A minibinder against encapsulin

Target, encapsulin: MALTDMNMGMEPTKKSNEDHPITLETIRNDFKEDFLDEIEDSNKYCDMAMAAEEMGHTKLASGLYEMAHDEYTHAHFIHDNLVDWGCEIPEKEMLKWHELKERIHRKFR

Starting binder: DLISILSAAWDAFFSVSAESIAEEFEKQLKKAFAYLDERYKDKPKARERLKKRTRKILLYAAFYALKEQLGEENQEEYLKRKQEILDKLQ

A model of the two together, with the target as the first chain:
């Protein structure tokens, strides 16, 4: 296959692998990298929402809680897909995930 | 502090008309970034992280204020004004 695409420098190996085309492996790697980041972002929005609430900034607090829920939803989607793919999730990240879930469920349904 | 600045920006977005939200967004973004530049002048990693988070919060607030003012019936104007806000980020 690669041998036939001579002109214009078409390089199937350079474009067909994990780095350029969207493949299942590139999506898995992106999800592994992003899982902790989404959890941390959700927690930061919760922390800021609590601070805003204590300061009487009710509209800001409500918006920050909604942003926290959005990041939690992203983390939930990532988690479910990593599990479905049989990917191992580090124990440290699983602990943080469970703590975030309890925090969000206490604040939301 | 940052929380107070963000709260004032939130109130400002709900105080202006939909056609003015993009200009108000740019004003509030510059104000928040000026605060972060001074407060965290000796902590560049923290400064950049807070700027990224602050930008996301201000975007959310501006989009939310647009949506509340225009409603479902003005979807074409909502999308136009949303793009005007995004254009401020270049």
């Amino acid at each position: 296959m690669a041998l036939t695409d001579m002109n214009m420098g078409m390089e199937p190996t350079k474009k067909s692998n994990e780095d350029h085309p969207i493949t299942l492996e590139t999506i898995r790697n992106d999800f592994k990298e992003d899982f902790l980041d989404e959890i941390e972002d959700s927690n930061k929005y919760c922390d800021m929402a609590m601070a805003a609430e204590e300061m009487g900034h009710t509209k800001l607090a409500s918006g920050l809680y909604e942003m926290a829920h959005d990041e939690y939803t992203h983390a939930h989607f990532i988690h479910d897909n990593l599990v479905d793919w049989g990917c191992e999730i580090p124990e440290k990240e699983m602990l943080k995930w469970h703590e975030l879930k309890e925090r969000i469920h206490r604040k939301f349904r | 502090d940052l929380i107070s600045i963000l709260s004032a920006a939130w109130d400002a977005f709900f105080s202006v008309s939909a056609e003015s939200i993009a200009e108000e967004f740019e004003k509030q973004l510059k104000k928040a970034f000026a605060y972060l530049d001074e407060r965290y002048k000796d902590k560049p990693k923290a400064r950049e992280r807070l700027k990224k988070r602050t930008r996301k919060i201000l975007l959310y607030a501006a989009f939310y204020a647009l949506k509340e003012q225009l409603g479902e019936e003005n979807q074409e104007e909502y999308l136009k004004r949303k793009q005007e806000i995004l254009d401020k980020l270049q």

All structures and binding effects described here were computed, and none was tested by experiment.

1. The starting binder served as the first template and received K45E, E48A and Y60H. Its Tyr60 lay against target Gly63 and Met67, while the other two positions had no stable partner. The change was predicted to hurt binding and was dropped. His60 kept target Met67 and hydrogen-bonded to target Glu66, so the contacts offered no clear explanation.

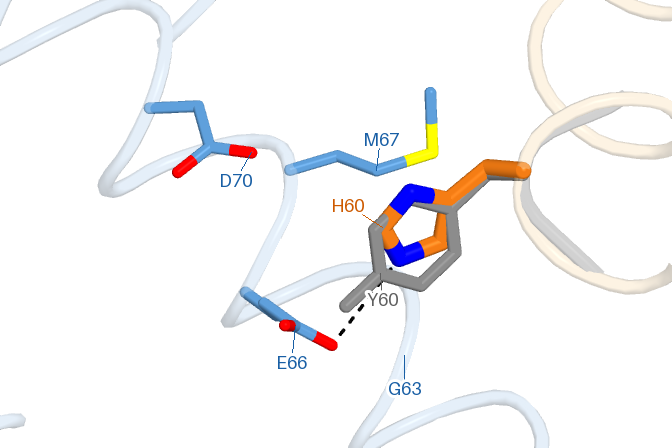
Y60H beside target Gly63, Glu66 and Met67, with the old side chain gray, the new one orange and target residues blue. In every panel, a dashed line is a polar contact in that particular model; the description keeps to bonds found in a majority of the models.

2. Here S4H, W10T and K56I were examined. Binder Ser4 grazed target Met55 and His57, Trp10 covered target Lys59, Leu60 and Gly63, and Lys56 formed a salt bridge with target Glu71. Predicted binding was greatly diminished. The variant could not be placed reliably. Losing the broad indole ring or the charge pair may have contributed.

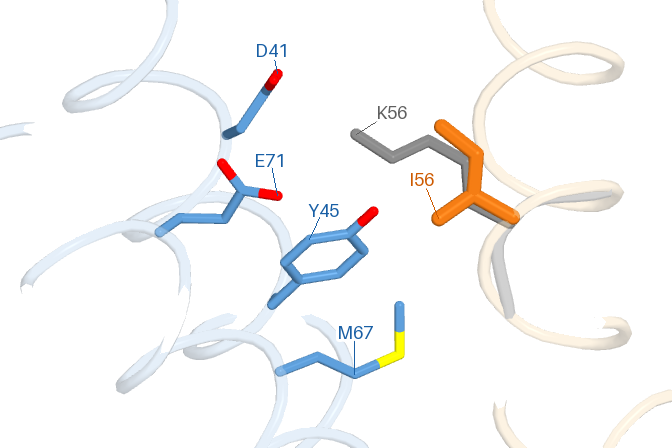
K56I, overlaid on the template's pose, near target Asp41, Tyr45, Met67 and Glu71.

3. This step combined F14A, Y60H and Y64S. Of the old residues, only Tyr60 steadily touched the target, at Gly63 and Met67. The variant showed better predicted binding and became the template. His60 kept that packing and added a hydrogen bond to target Glu66. Ala14 and Ser64 brushed target Lys59 and Glu66 respectively, and binder Lys56 lost its bridge to target Glu71. Since Y60H also featured in step 1, the accompanying swaps evidently mattered, perhaps here by removing bulky rings that had no partner.

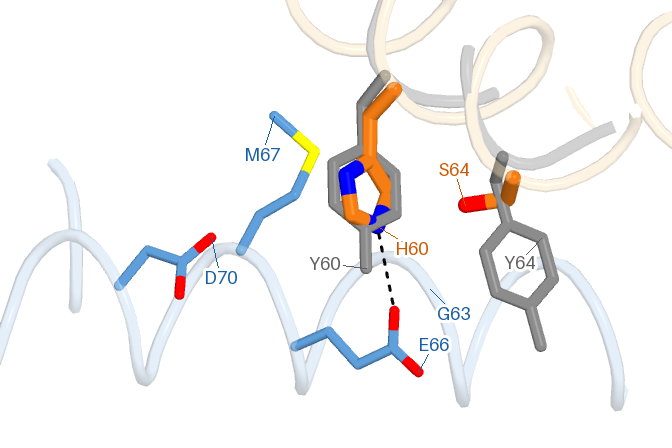
Y60H and Y64S near target Gly63, Glu66, Met67 and Asp70.

4. L6E, R53K and S64N came next. Binder Leu6 rested on target Leu60, Arg53 lay along target Lys44 and Tyr45, and Ser64 skimmed target Glu66. The swaps appeared highly detrimental to modeled binding. No dependable complex emerged. Placing a carboxylate against a leucine was a plausible cause, though it was not tested alone.

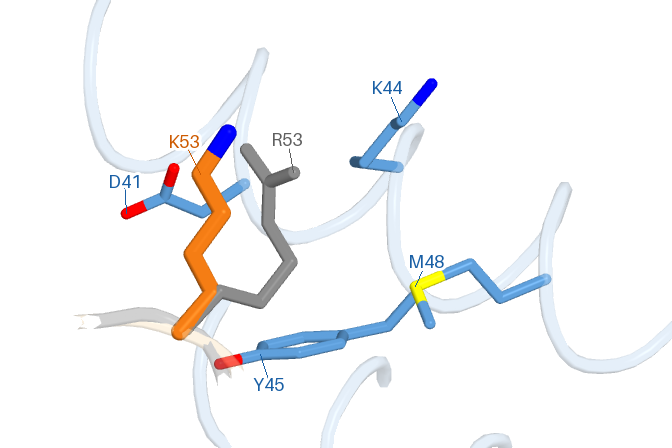
R53K, overlaid on the template's pose, near target Asp41, Lys44 and Tyr45.

5. R55L replaced an arginine in the binder's third helix that had no lasting contact with the target. The change was predicted to hurt binding severely. Leu55 made no lasting contact either, so the interface did not explain the loss. An effect on the binder's own fold or charge was possible.

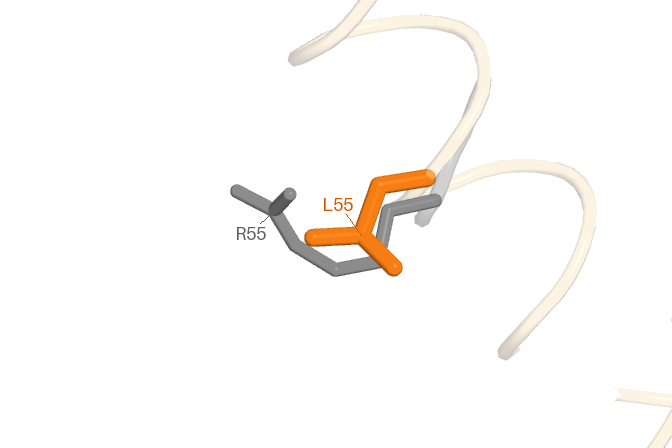
R55L, with no target residue near enough to be drawn.

6. Here L6F was examined, enlarging the binder residue that met target Leu60. Computed binding was diminished by it. Phe6 reached target Met48 as well as Leu60, but binder Ser7 lost its packing on that leucine. The ring may have gained its reach by disturbing the neighboring fit.

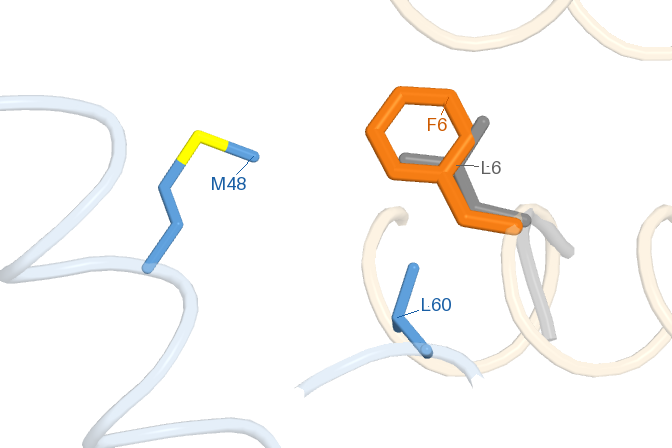
L6F near target Met48 and Leu60, with the old binder overlaid on the new pose.

7. A14Q, I57M and E68Q were made together. Binder Ile57 sat among target Tyr45, Met48, Leu64 and Met67, whereas Ala14 only grazed target Lys59 and Glu68 had no stable partner. The variant showed much poorer predicted binding. Its position on the target was uncertain. Exchanging a branched side chain for a longer, flexible one in that hydrophobic patch was a likely but unproven cause.

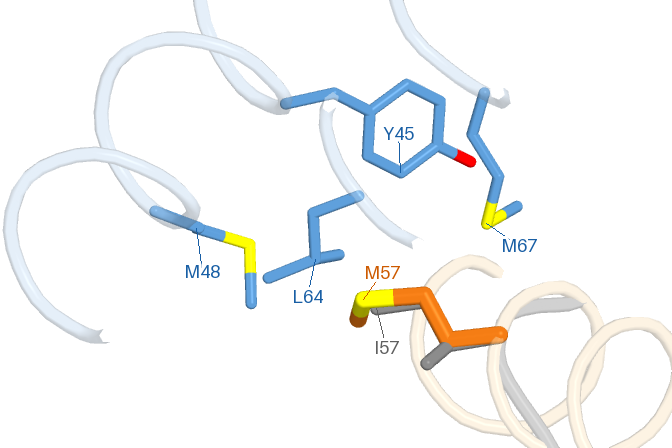
I57M, overlaid on the template's pose, among target Tyr45, Met48, Leu64 and Met67.

8. This step introduced S4L, S7I and R53K. Binder Ser4 lightly met target Met55 and His57, Ser7 hydrogen-bonded to that histidine and touched target Leu60, and Arg53 lay against target Lys44 and Tyr45. The set appeared strongly detrimental to predicted binding. No trustworthy arrangement was found. Isoleucine may have crowded position 7, although R53K, shared with step 4, was also suspect.

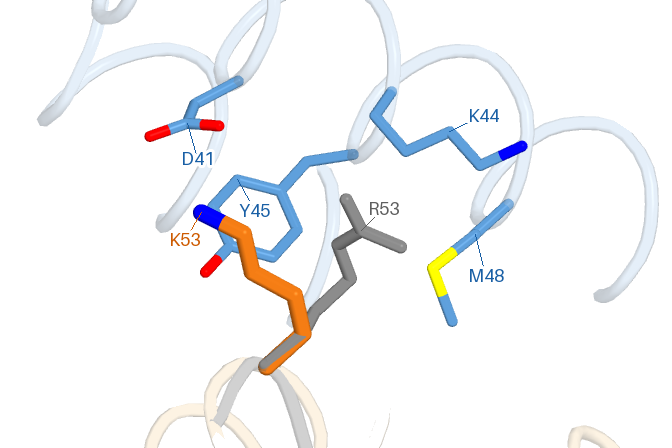
R53K, overlaid on the template's pose, beside target Lys44, Tyr45 and Met48.

9. L6I exchanged the binder leucine facing target Leu60 for its isomer. The change was predicted to hurt binding badly. Ile6 still touched the same residue, so the contacts did not account for the drop. Branching nearer the backbone may have suited the helix or the local packing less well.

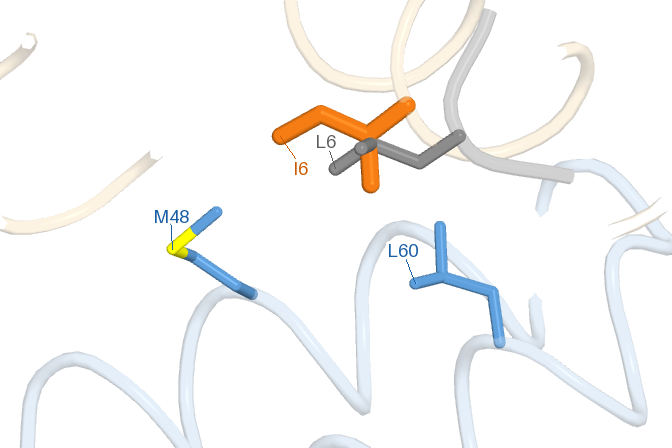
L6I near target Met48 and Leu60.

10. Here I57Q was examined alone, at the binder's contact with target Tyr45, Met48, Leu64 and Met67. Modeled binding was sharply diminished by it. The binder no longer had a reliable placement, probably because a polar amide gives up water at a cost that such a greasy surface cannot repay.

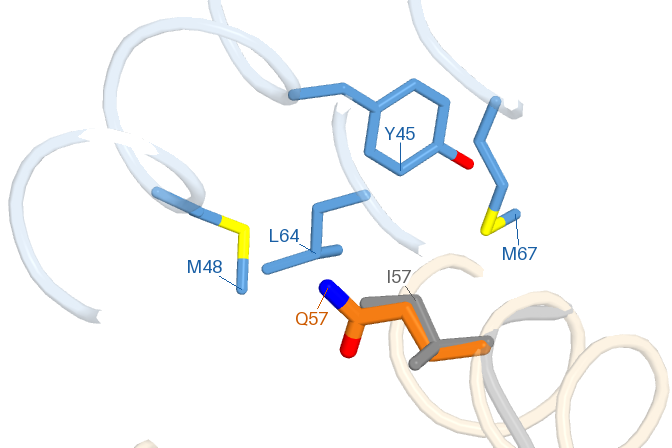
I57Q, overlaid on the template's pose, among target Tyr45, Met48, Leu64 and Met67.

11. D1S, S7A and R53Y followed. Binder Asp1 brushed target Met55, Ser7 met target His57 and Leu60, and Arg53 leaned on target Lys44 and Tyr45. The variant showed better computed binding and became the template. Ser1 remained marginal, and Ala7 kept the packing without the hydrogen bond to target His57. Tyr53 retained the arginine's partners and added packing and a hydrogen bond with target Asp41. Salt bridges also formed from binder Arg49 to target Glu40, and from binder Lys52 and Lys56 to target Asp41. Removing a positive charge beside target Lys44 may have let the helix settle, though no swap was isolated.

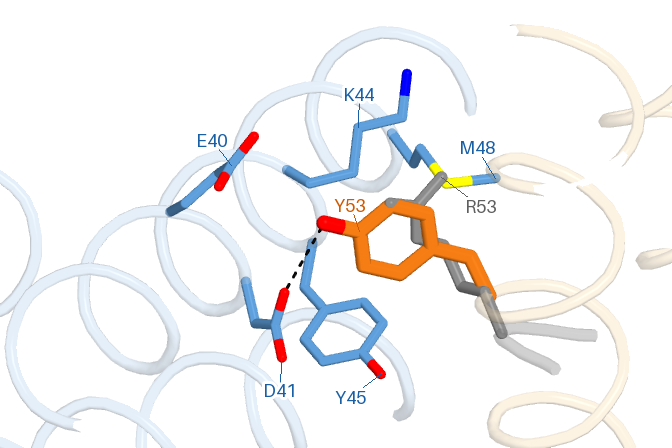
R53Y near target Glu40, Asp41, Lys44 and Tyr45.

12. This step made I3V, Y53F and I57R. Binder Ile3 nestled against target Met48, Ala52 and Met55, Tyr53 hydrogen-bonded to target Asp41, and Ile57 occupied the patch around target Leu64. The combination appeared very detrimental to predicted binding. No credible complex resulted. A charge in the hydrophobic patch was the likeliest cause, in keeping with step 10.

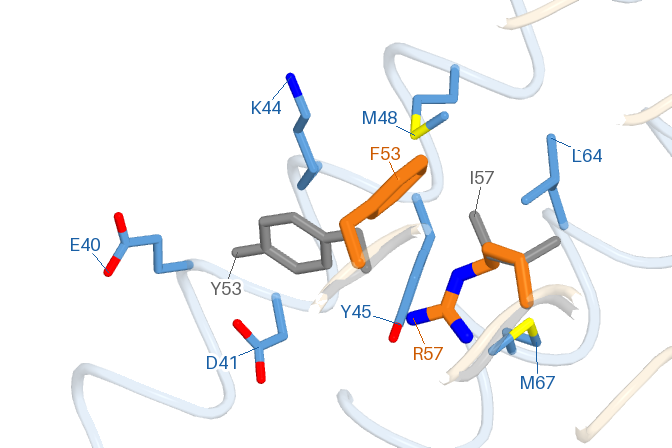
I57R and Y53F, overlaid on the template's pose, near target Asp41, Tyr45, Met48, Leu64 and Met67.

13. L50E altered a binder leucine that scarcely reached target Lys44. The change was predicted to help binding and was carried into the template. Glu50 formed a salt bridge with that lysine, which suggested that an opposite charge made better use of the position than a loosely placed hydrocarbon.

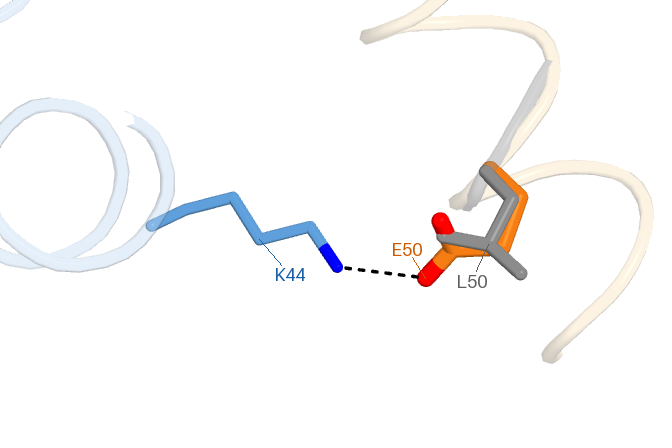
L50E beside target Lys44.

14. Here L6M, E50L and H60F were examined. Binder Leu6 touched target Leu60, Glu50 paired with target Lys44, and His60 hydrogen-bonded to target Glu66. Predicted binding was diminished. Met6 kept its partner and Phe60 lay on target Gly63, Glu66 and Met67, but the salt bridge and hydrogen bond were gone. Undoing step 13 probably explained at least part of the loss.

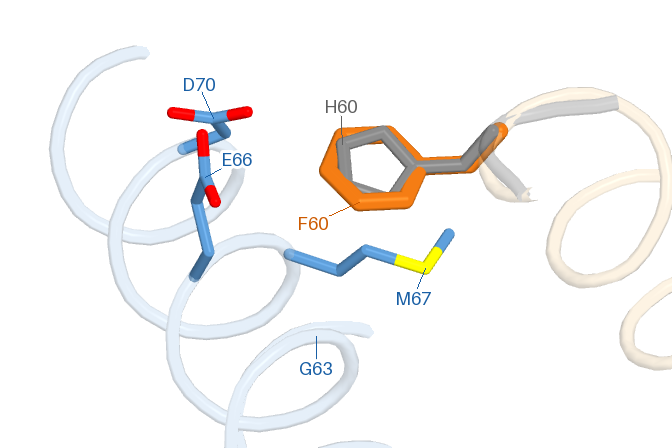
H60F near target Gly63, Glu66 and Met67.

15. I3V, Y53E and K56F were combined. Binder Ile3 contacted target Met48, Ala51, Ala52 and Met55, while Tyr53 and Lys56 both engaged target Asp41. The variant showed far poorer modeled binding. Its placement was unresolved. Setting an acid beside that aspartate while removing a lysine plausibly turned attraction into repulsion.

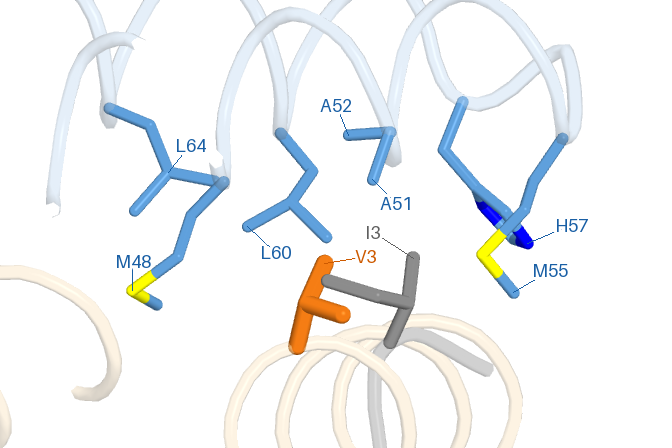
I3V near target Met48, Ala51, Ala52 and Met55.

16. This step tried S4K, A7S and Y53F. Binder Ser4 skimmed target Met55 and His57, Ala7 rested on target His57 and Leu60, and Tyr53 met target Asp41, Lys44 and Tyr45. The swaps appeared detrimental to computed binding. Lys4 packed against target Met55, and Ser7 regained the hydrogen bond to target His57. Phe53 kept the ring's packing, but target Asp41 lost both its hydrogen bond and its bridge to binder Lys56, which may have outweighed the gains.

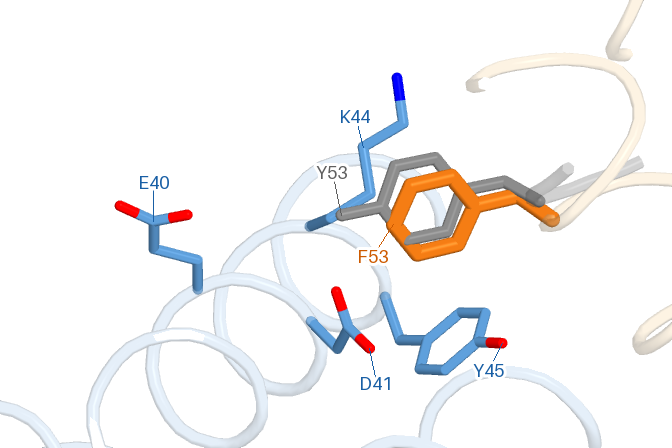
Y53F near target Asp41, Lys44 and Tyr45.

17. Y53K alone replaced the binder ring that lay on target Asp41, Lys44 and Tyr45. The change was predicted to hurt binding greatly. Lys53 kept the latter two partners but lost the aspartate. The bridges from binder Glu50 and Lys52 also disappeared, as did Ala7's contact with target Leu60. A flexible cation beside target Lys44 probably unsettled the surrounding charge pairs.

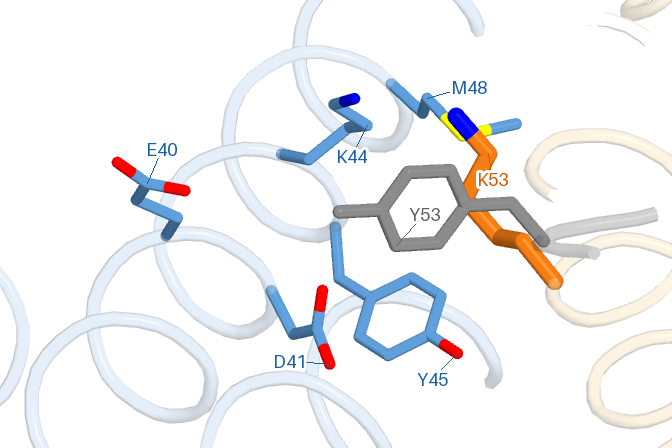
Y53K near target Glu40, Asp41, Lys44 and Tyr45.

The best design was the template from step 13, which carried D1S, S7A, F14A, L50E, R53Y, Y60H and Y64S. Its interface was modeled with confidence, and it was predicted to bind far better than the starting binder.

Final binder: SLISILAAAWDAFASVSAESIAEEFEKQLKKAFAYLDERYKDKPKAREREKKYTRKILLHAAFSALKEQLGEENQEEYLKRKQEILDKLQ

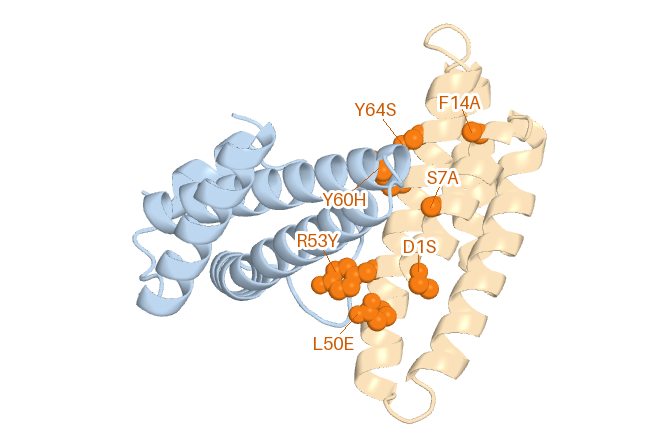
The final complex, with the target pale blue, the binder pale orange and side chains that differ from the start as orange spheres.

The predictions favored a closely fitted hydrophobic center. On the binder's first helix, Ile3 met target Met48, Ala51, Ala52 and Met55, while Leu6, a small Ala7 and Trp10 gathered around target Leu60. On its third helix, Ile57 covered target Tyr45, Met48, Leu64 and Met67. Single swaps supported leucine at position 6 and isoleucine at 57, whereas the evidence for the others came from combinations.

Around that center, the models favored complementary polar groups: Tyr53, Lys52 and Lys56 for target Asp41, Arg49 for target Glu40, Glu50 for target Lys44, and His60 for target Glu66. They disfavored reshaping binder Leu6, placing a polar residue at 57 or a charge at 53, and replacing binder Arg55 with leucine, even though that arginine had no steady partner on the target.